# Fitting a minibinder to an anti-sigma factor antagonist

The surface covered by this binder was mostly helical, a stretch of hydrophobic side chains with small residues among them and charged ones around the rim. It belongs to an anti-sigma factor antagonist from Acidobacteriota, and the sequence used may be a single domain of that protein. All structures and binding effects described here came from computation, not measurement.

Target sequence: MLVEFENQGDVCVLRLHGRFATGRDSSYLRAKTDELKSSGSCKVLADFSQVDYIDSTGIGFLIAIYTSILRNPRGRFVLANLNRRVREVLELTRLANVMPIYPSVESAFEALRETQASKQAS

Starting binder: RPFFKLLKGLGSKNAVEVFFEVLELFLEDGEEDYAEDFVEFWLENFGKSGDLSDEEIAELKKRAKELFKKYSQ

Here is the predicted structure of the unmutated complex.
């Protein structure tokens, strides 16, 4: 699994490439979580367009990011481009209840921008 | 065995049952650090905001410790 950070405005986009491998990726993914935490990003969008499969290592990675980001009251962590298999895993584990899922990166950005625009208009 | 196949029975289970099934999957895979993260995550997001009493949370924590112990041997 390769994780790349791409800043688009105030949103850090996580580009996920490949597949999660139980027992092989845990140290790498923890280091990536620490890197994200150190960056101070509070709006994070995980792009799953290149991810066909998720396992316990991948679920643990998402939980670690969620916990880090949501310590900030303004923190937002959203997911995009999940295929049916990956989405079912998140639904069965109840993670979909706390990590909003969007069909595309564009719709995820729109949701994050609408929240900001709503706050400004009030 | 496929991780996805192990999860298929969770759709009909209550939140506490899901918690222990997922916790055990982490431990079976040797992901003890993520298992610890999952316990904290679940208590924060489903334990406190759910209808669990302090006694039910204490019992859940006790059962979780037993699972960690089982897989540490």
């Amino acid at each position: 699994m390769l994780v790349e950070f791409e800043n688009q405005g105030d949103v850090c986009v996580l580009r996920l490439h490949g597949r999660f491998a139980t027992g092989r990726d845990s140290s790498y993914l923890r280091a990536k979580t620490d890197e994200l935490k150190s960056s101070g990003s509070c709006k994070v969008l995980a792009d799953f367009s290149q991810v066909d499969y998720i396992d316990s290592t991948g679920i643990g990675f998402l939980i670690a990011i969620y916990t880090s980001i949501l310590r900030n009251p303004r923190g937002r962590f959203v997911l995009a481009n999940l295929n049916r298999r990956v989405r079912e895993v998140l639904e069965l584990t109840r993670l979909a209840n706390v990590m909003p899922i969007y069909p595309s990166v564009e719709s995820a950005f729109e949701a994050l921008r609408e929240t900001q625009a709503s706050k400004q208009a009030s | 065995r496929p991780f996805f196949k192990l999860l298929k029975g969770l759709g009909s289970k209550n939140a506490v049952e899901v918690f222990f099934e997922v916790l055990e999957l982490f431990l079976e895979d040797g992901e003890e650090d993520y298992a610890e993260d999952f316990v904290e995550f679940w208590l924060e997001n489903f334990g406190k905001s759910g209808d669990l009493s302090d006694e039910e949370i204490a019992e859940l924590k006790k059962r979780a410790k037993e699972l960690f112990k089982k897989y540490s041997q």

The binder had 73 residues and met the target with the first three of its four helices. Each step mutated the best design so far, called the reference, and was compared with it.

## Step 1: F4R, F38L, I57L and S72A

Binder F4 lay against target R85, E88 and V89, and binder F38 against I63. I57 and S72, in the binder's fourth helix, had no lasting contact with the target. The four mutations were predicted to destabilize the complex strongly, so the starting design remained the reference.

The variant could not be placed on the target with confidence. Arginine at position 4 may have been repelled by target R85, but no single mutation could be blamed.

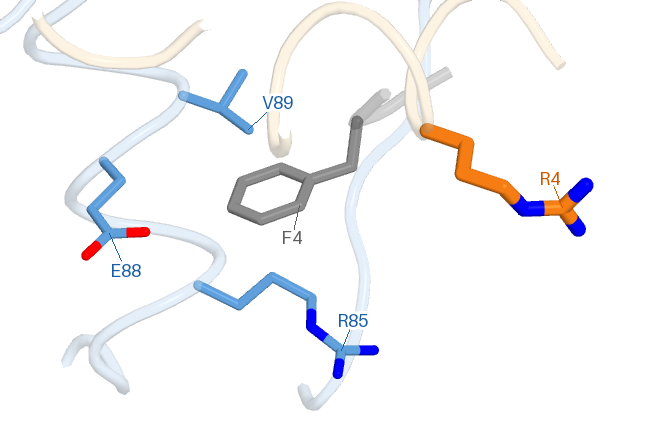
F4R beside target R85, E88 and V89, with the old side chain in gray, the new one in orange and target residues in blue. Here and below, any dashes link polar atoms that lie close in one sampled model; the text goes by what most predictions agree on, which may be fewer bonds.

## Step 2: G11R and E59D

G11, in the binder's first helix, only grazed target L92, while E59 sat away from the interface. This pair was predicted to stabilize the complex and became the reference.

R11 formed a salt bridge with target E88 and rested against L92. Arginine suits such a boundary, offering both a hydrocarbon stem and a charged tip. Since D59 made no regular contact, R11 was the likelier contributor, though it was not tested alone.

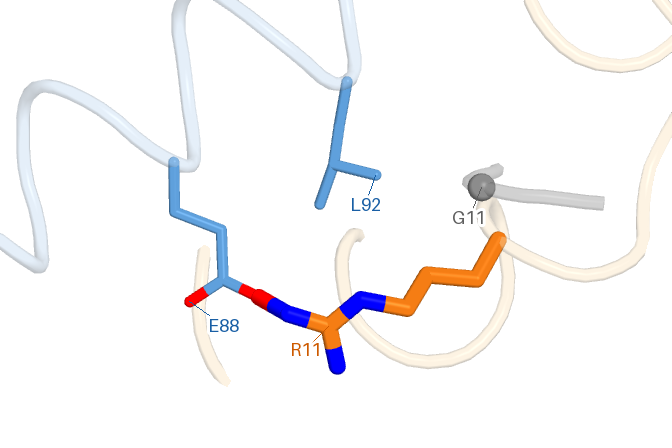
G11R with target E88 and L92.

## Step 3: D37A and F41M

Both positions lay in the binder's third helix. In the reference, D37 just brushed target I63, while F41 nestled among I63, Y66, L95 and V98. The changes were predicted to stabilize the complex, and both were carried forward.

M41 kept the same partners, and A37 lightly touched I63 and T67. Binder F26 gained contact with I63 and Y34 with A64, although both E31 and Y34 lost target T57. Removing a charge beside hydrophobic surface and adding a flexible methionine may have let the helix settle more comfortably.

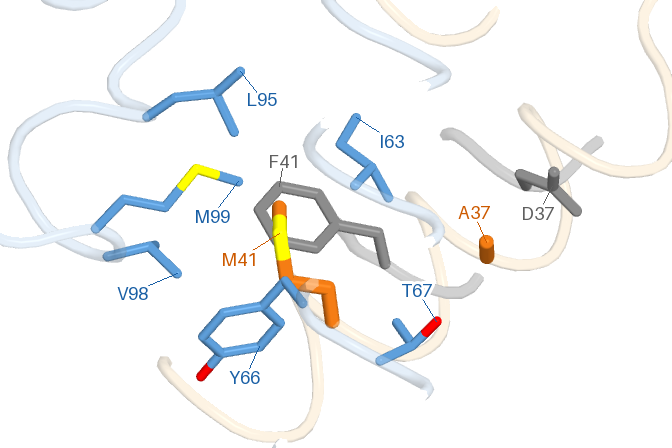
F41M and D37A near target I63, Y66, T67, L95 and V98.

## Step 4: F3R and L25F

Binder F3 covered target D55, S56, I59 and V89, and L25, in the second helix, leaned on S56. Strong destabilization was predicted, and the pair was dropped.

No reliable arrangement of the complex emerged. Arginine may have been a poor substitute against I59 and V89, or the larger ring at 25 may have crowded S56.

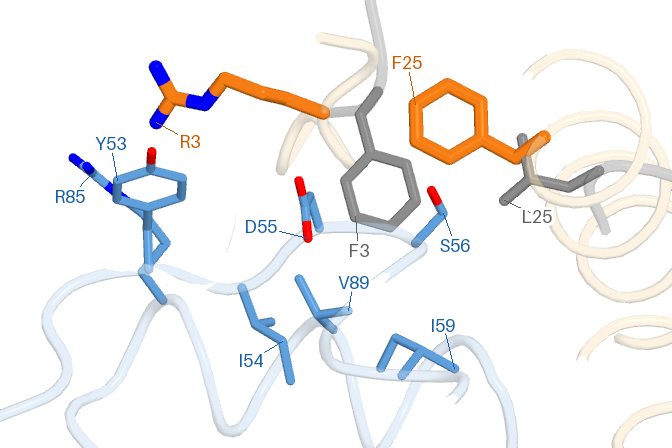
F3R and L25F near target D55, S56, I59 and V89.

## Step 5: K13D and A37L

The backbone of binder loop residue K13 hydrogen-bonded to target R94, and A37 skimmed I63 and T67. The variant was predicted to destabilize the complex and was set aside.

D13 lost the hydrogen bond and scarcely reached R94, despite their opposite charges. L37 met target A64, while binder Y34 lost that contact. A disturbed loop or displacement by the leucine could each explain the result.

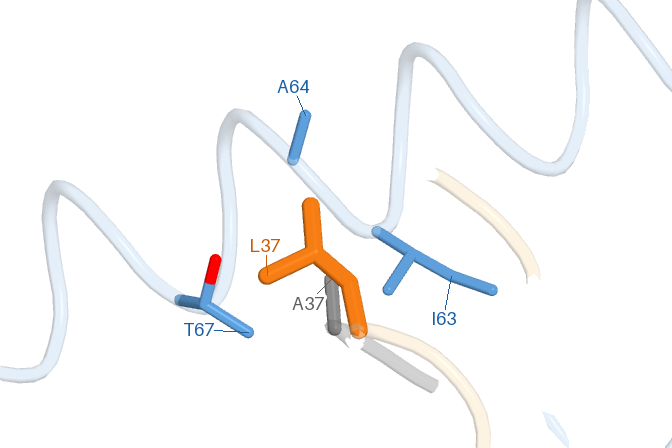
A37L beside target I63, A64 and T67.

## Step 6: F4Y, K8E, A37F and K65E

Of these binder residues, only A37 touched the target, lightly, at I63 and T67. F4 no longer held a consistent contact. Together the mutations were predicted to destabilize the complex severely, leaving the reference unchanged.

The binding geometry was uncertain. A ring at 37 may have been too bulky, although the charge reversals at 8 and 65 could also have mattered.

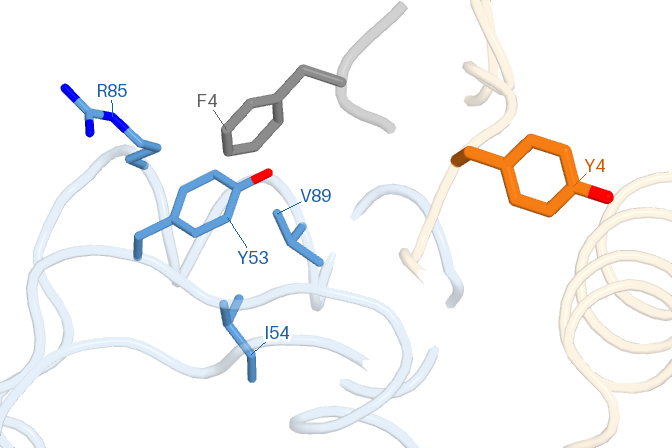
F4Y near target Y53, I54, R85 and V89, with the variant overlaid on the reference pose.

## Step 7: F3Y, F4Y, N14S and D33E

Binder F3 sat on target D55, S56, I59 and V89, with F4 making no stable contact. N14 grazed R94, and D33 formed a salt bridge with R30. The prediction was a large destabilization, and none of the four was kept.

E33 preserved the salt bridge, while Y4 and S14 made only glancing contacts. Y3 retained D55 and S56 but lost I59 and V89, suggesting that its hydroxyl fitted poorly against the hydrophobic part of the site.

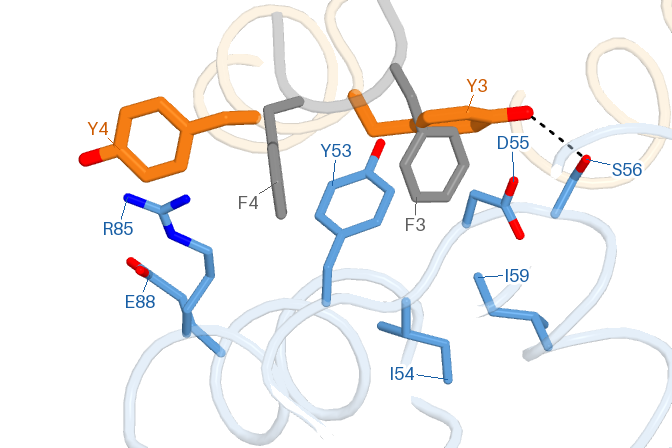
F3Y and F4Y near target D55, S56, I59 and E88.

## Step 8: L10Y and N14H

L10, in the binder's first helix, rested on target L92, and N14 lay at the fringe of R94. These mutations were predicted to destabilize the complex greatly and were discarded.

With no trustworthy placement of the binder, the cause stayed unclear. Tyrosine may have brought a polar group into a spot that favored hydrocarbon.

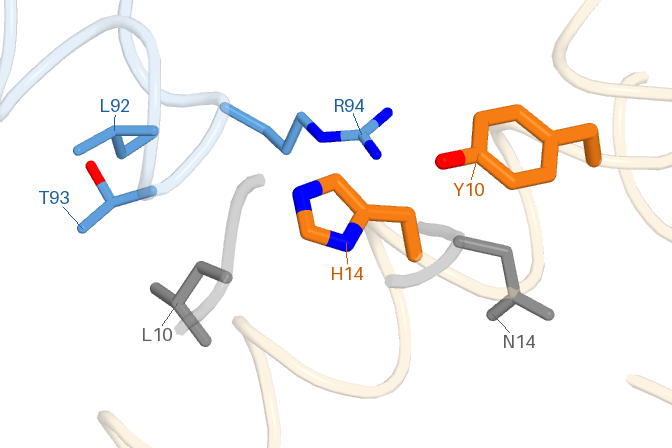
L10Y and N14H near target L92, T93 and R94, with the variant overlaid on the reference pose.

## Step 9: F4R and A15P

Binder F4 had no persistent partner, and A15, early in the second helix, brushed target R94. The reference stayed in place, as this pair was predicted to destabilize the complex sharply.

R4 found no partner either. P15 pressed against R94, but binder K13 lost its backbone hydrogen bond to that residue and V18 lost contact with it. Proline's rigid backbone may have reshaped this corner of the binder.

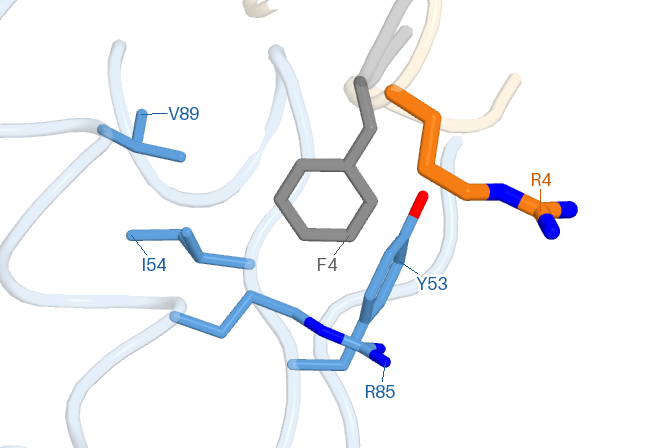
F4R near target Y53, I54, R85 and V89.

## Step 10: N14E and A15D

Both binder residues made only slight contact with target R94. Making them acidic was predicted to destabilize the complex, so neither change was retained.

D15 did form a salt bridge with R94, while E14 remained peripheral. The contacts did not explain the loss, though an exposed ion pair often gains little over the same charges in water.

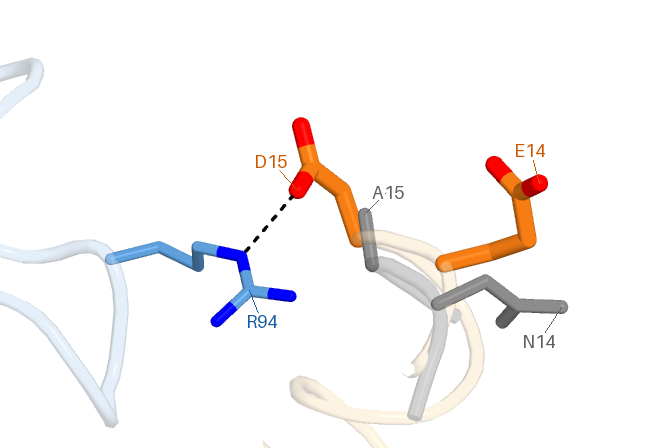
A15D and N14E beside target R94.

## Step 11: L10Y and A37G

Binder L10 lay on target L92, and A37 lightly met I63 and T67. The combination was predicted to destabilize the complex substantially and went no further.

Y10 still reached L92, but binder R11 lost that contact, and K13 and V18 lost their hold on R94. New contacts from V18 to L92 and W42 to R94 apparently did not compensate. Tyrosine may have disturbed its neighbors, while glycine may have loosened the third helix.

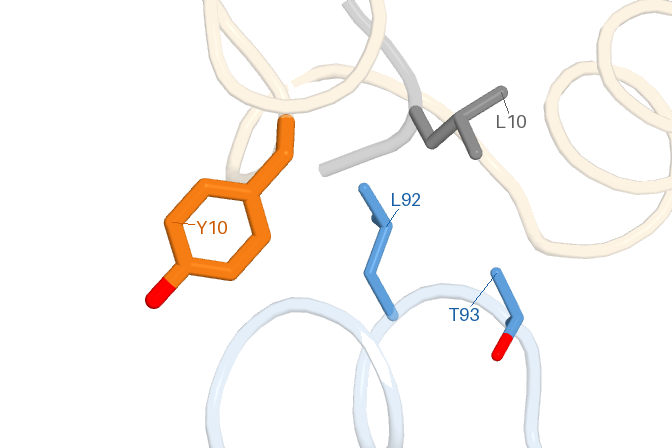
L10Y with target L92 and T93.

## Step 12: L10I and Y34F

Binder L10 touched target L92, and Y34 spread across R30, G60, F61 and A64. The pair was predicted to destabilize the complex heavily, and the reference stood.

The binder had no convincing position on the target. Isoleucine branches close to the backbone and suits helices less well than leucine, while phenylalanine lacks tyrosine's hydroxyl. Either difference might have mattered.

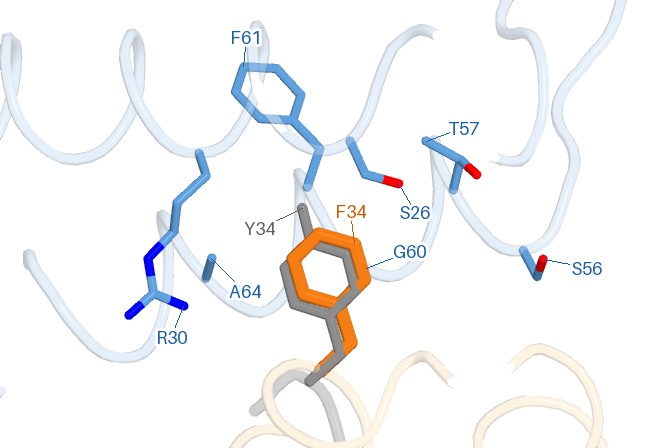
Y34F among target R30, G60, F61 and A64.

## Step 13: L25V and E31W

Binder L25 contacted target S56. E31, in a binder loop, hydrogen-bonded to S26 and paired with R30. A major destabilization was predicted, and both mutations were abandoned.

The complex could not be modelled with confidence. Tryptophan cannot replace glutamate's charge pairing, a plausible cost, and the shorter valine may have added to it.

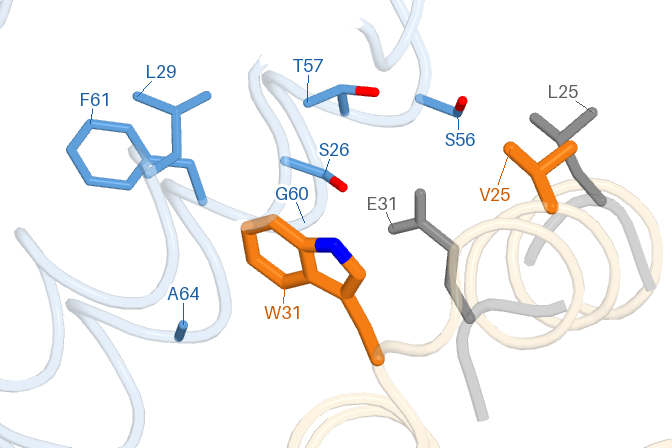
E31W and L25V near target S26, S56 and T57.

## Step 14: L10F and V22L

Binder L10 rested against target L92, and V22, in the second helix, against T93. Enlarging both was predicted to stabilize the complex, making this variant the reference.

F10 covered L92 and T93, and its backbone hydrogen-bonded to R94. L22 stayed on T93. Elsewhere, binder A37 gained a backbone hydrogen bond to T67, while F3 lost I59 and L25 lost S56. Extra hydrophobic bulk probably filled the space around T93 without the hydroxyl that tyrosine had brought.

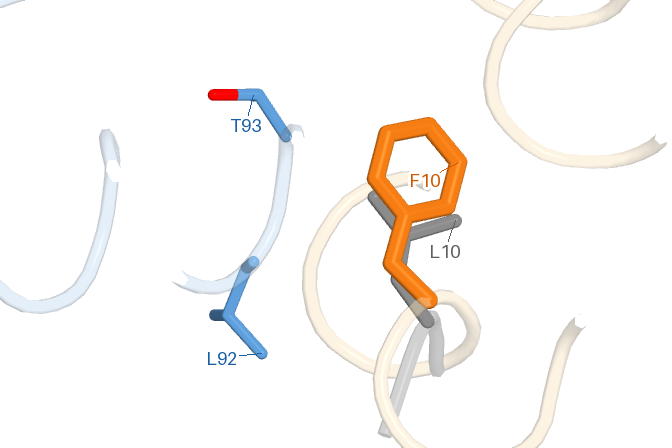
L10F with target L92 and T93.

## Step 15: E40T and N45I

In the binder's third helix, E40 lay against target T67 and formed a salt bridge with R71. N45 hydrogen-bonded to Y66 and touched V98. These replacements were predicted to destabilize the complex and were not adopted.

T40 lost both partners, and I45 kept only V98. Binder A37 also lost its hydrogen bond to T67, and M41 its contact with V98. Losing the salt bridge likely contributed, as may placing two beta-branched residues in one helix.

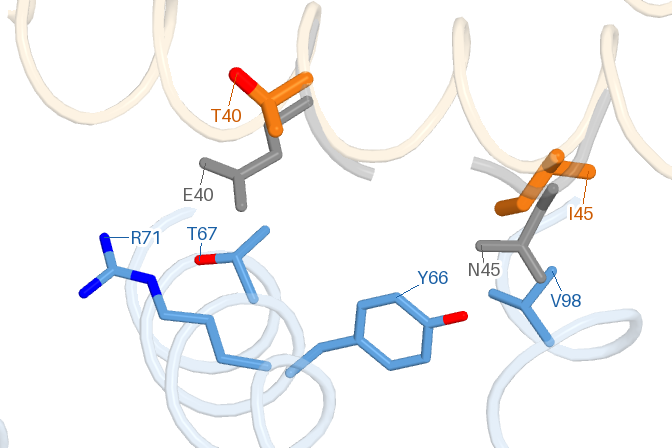
N45I and E40T near target Y66, T67, R71 and V98.

## Step 16: F3R, L22S, F26N and A37L

Binder F3 contacted target D55, S56 and V89, L22 met T93, and F26 covered I59, G60 and I63. The backbone of A37 bonded to T67. The set was predicted to destabilize the complex drastically, so the reference held.

No dependable binding mode was found. Turning three hydrophobic residues polar probably removed much of the interface's nonpolar center.

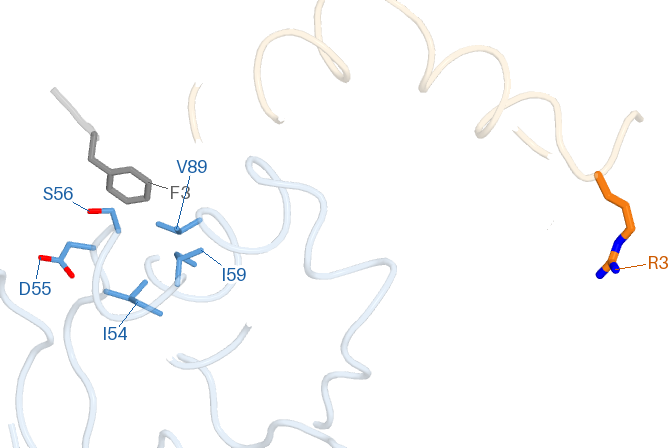
F3R near target D55, S56, I59 and V89, with the variant overlaid on the reference pose.

## Step 17: F3Y, R11K, K13Y and A37Q

Binder F3 sat on target D55, S56 and V89, and R11 engaged E88 and L92. The backbones of K13 and A37 bonded to R94 and T67, respectively. This variant was predicted to destabilize the complex severely and was left behind.

The binder shifted, bringing Y3 onto target T22 and D55, and Y13 onto L92. K11 had no lasting partner, Q37 made only faint contacts, and binder L7 left V89 and L92. The first helix appeared to have lost its seat, with no one mutation clearly responsible.

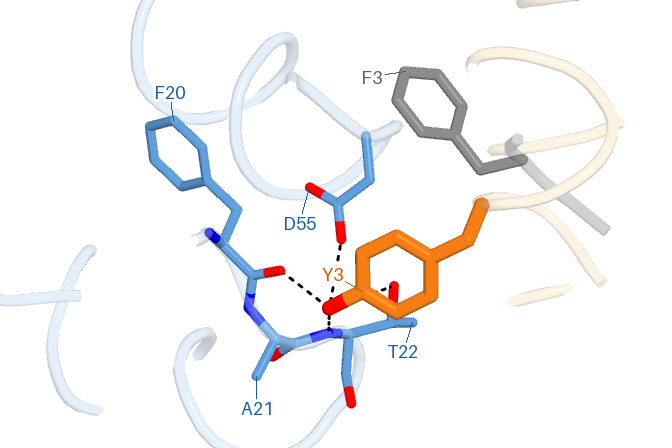
F3Y near target F20, A21, T22 and D55, with the reference binder overlaid on the new pose.

## Step 18: R1S, F38L, N45H and S53N

Binder F38 lay on target I63, and N45 contacted Y66 and V98. Loop residues R1 and S53 had no regular target partners. The four mutations were predicted to stabilize the complex and were all kept.

L38 stayed on I63, and H45 touched V98 without the hydrogen bond to Y66. S1 and N53 remained uninvolved. Binder A37 now packed against I63, and W42 against R94 and V98, so the smaller leucine may have let the helix sit closer. F38L had also appeared in step 1, a reminder that a group's outcome says little about each member.

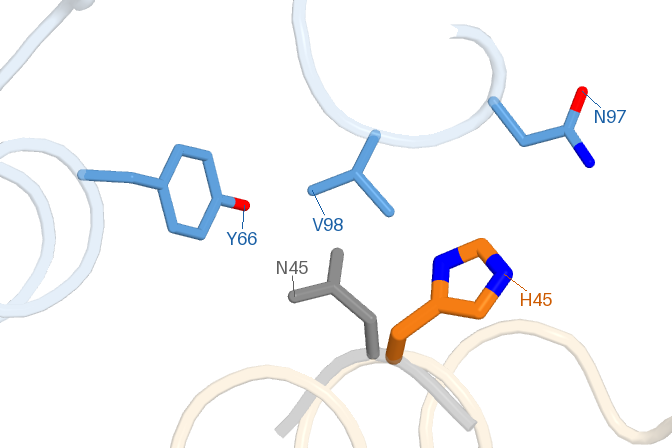
N45H near target Y66, N97 and V98.

## The final design

The design from step 18 was the best overall, combining the mutations of steps 2, 3, 14 and 18. Its complex was predicted to be far more stable than the starting one, and its interface was modelled with confidence.

Final binder: SPFFKLLKGFRSKNAVEVFFELLELFLEDGEEDYAEALVEMWLEHFGKSGDLNDEEIADLKKRAKELFKKYSQ

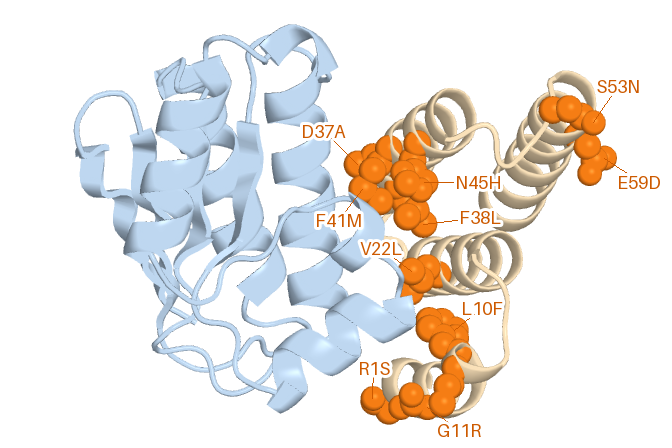
The final complex, with the target in pale blue, the binder in pale orange and side chains that differ from the start as orange spheres.

## What this target wants from a binder

The predictions favored hydrophobic side chains over target V89, L92 and T93, supplied by binder F3, L7, F10, V18 and L22. A second patch, from target G60 and I63 across to L95 and V98, suited binder F26, Y34, L38, M41 and W42, with a small alanine at 37. At the rim, they favored binder R11 opposite E88, acidic residues at 31 and 33 opposite R30, and E40 opposite R71. The backbones of F10 and K13 held target R94.

The same predictions argued against arginine or tyrosine at binder positions 3 and 4, tyrosine or isoleucine at 10, and polar residues at 22 and 26. Glycine or bulky residues at 37, proline at 15 and added acids near target R94 also appeared only in variants predicted to be less stable. Because every step combined mutations, these preferences are inferences, best supported where a pattern recurred.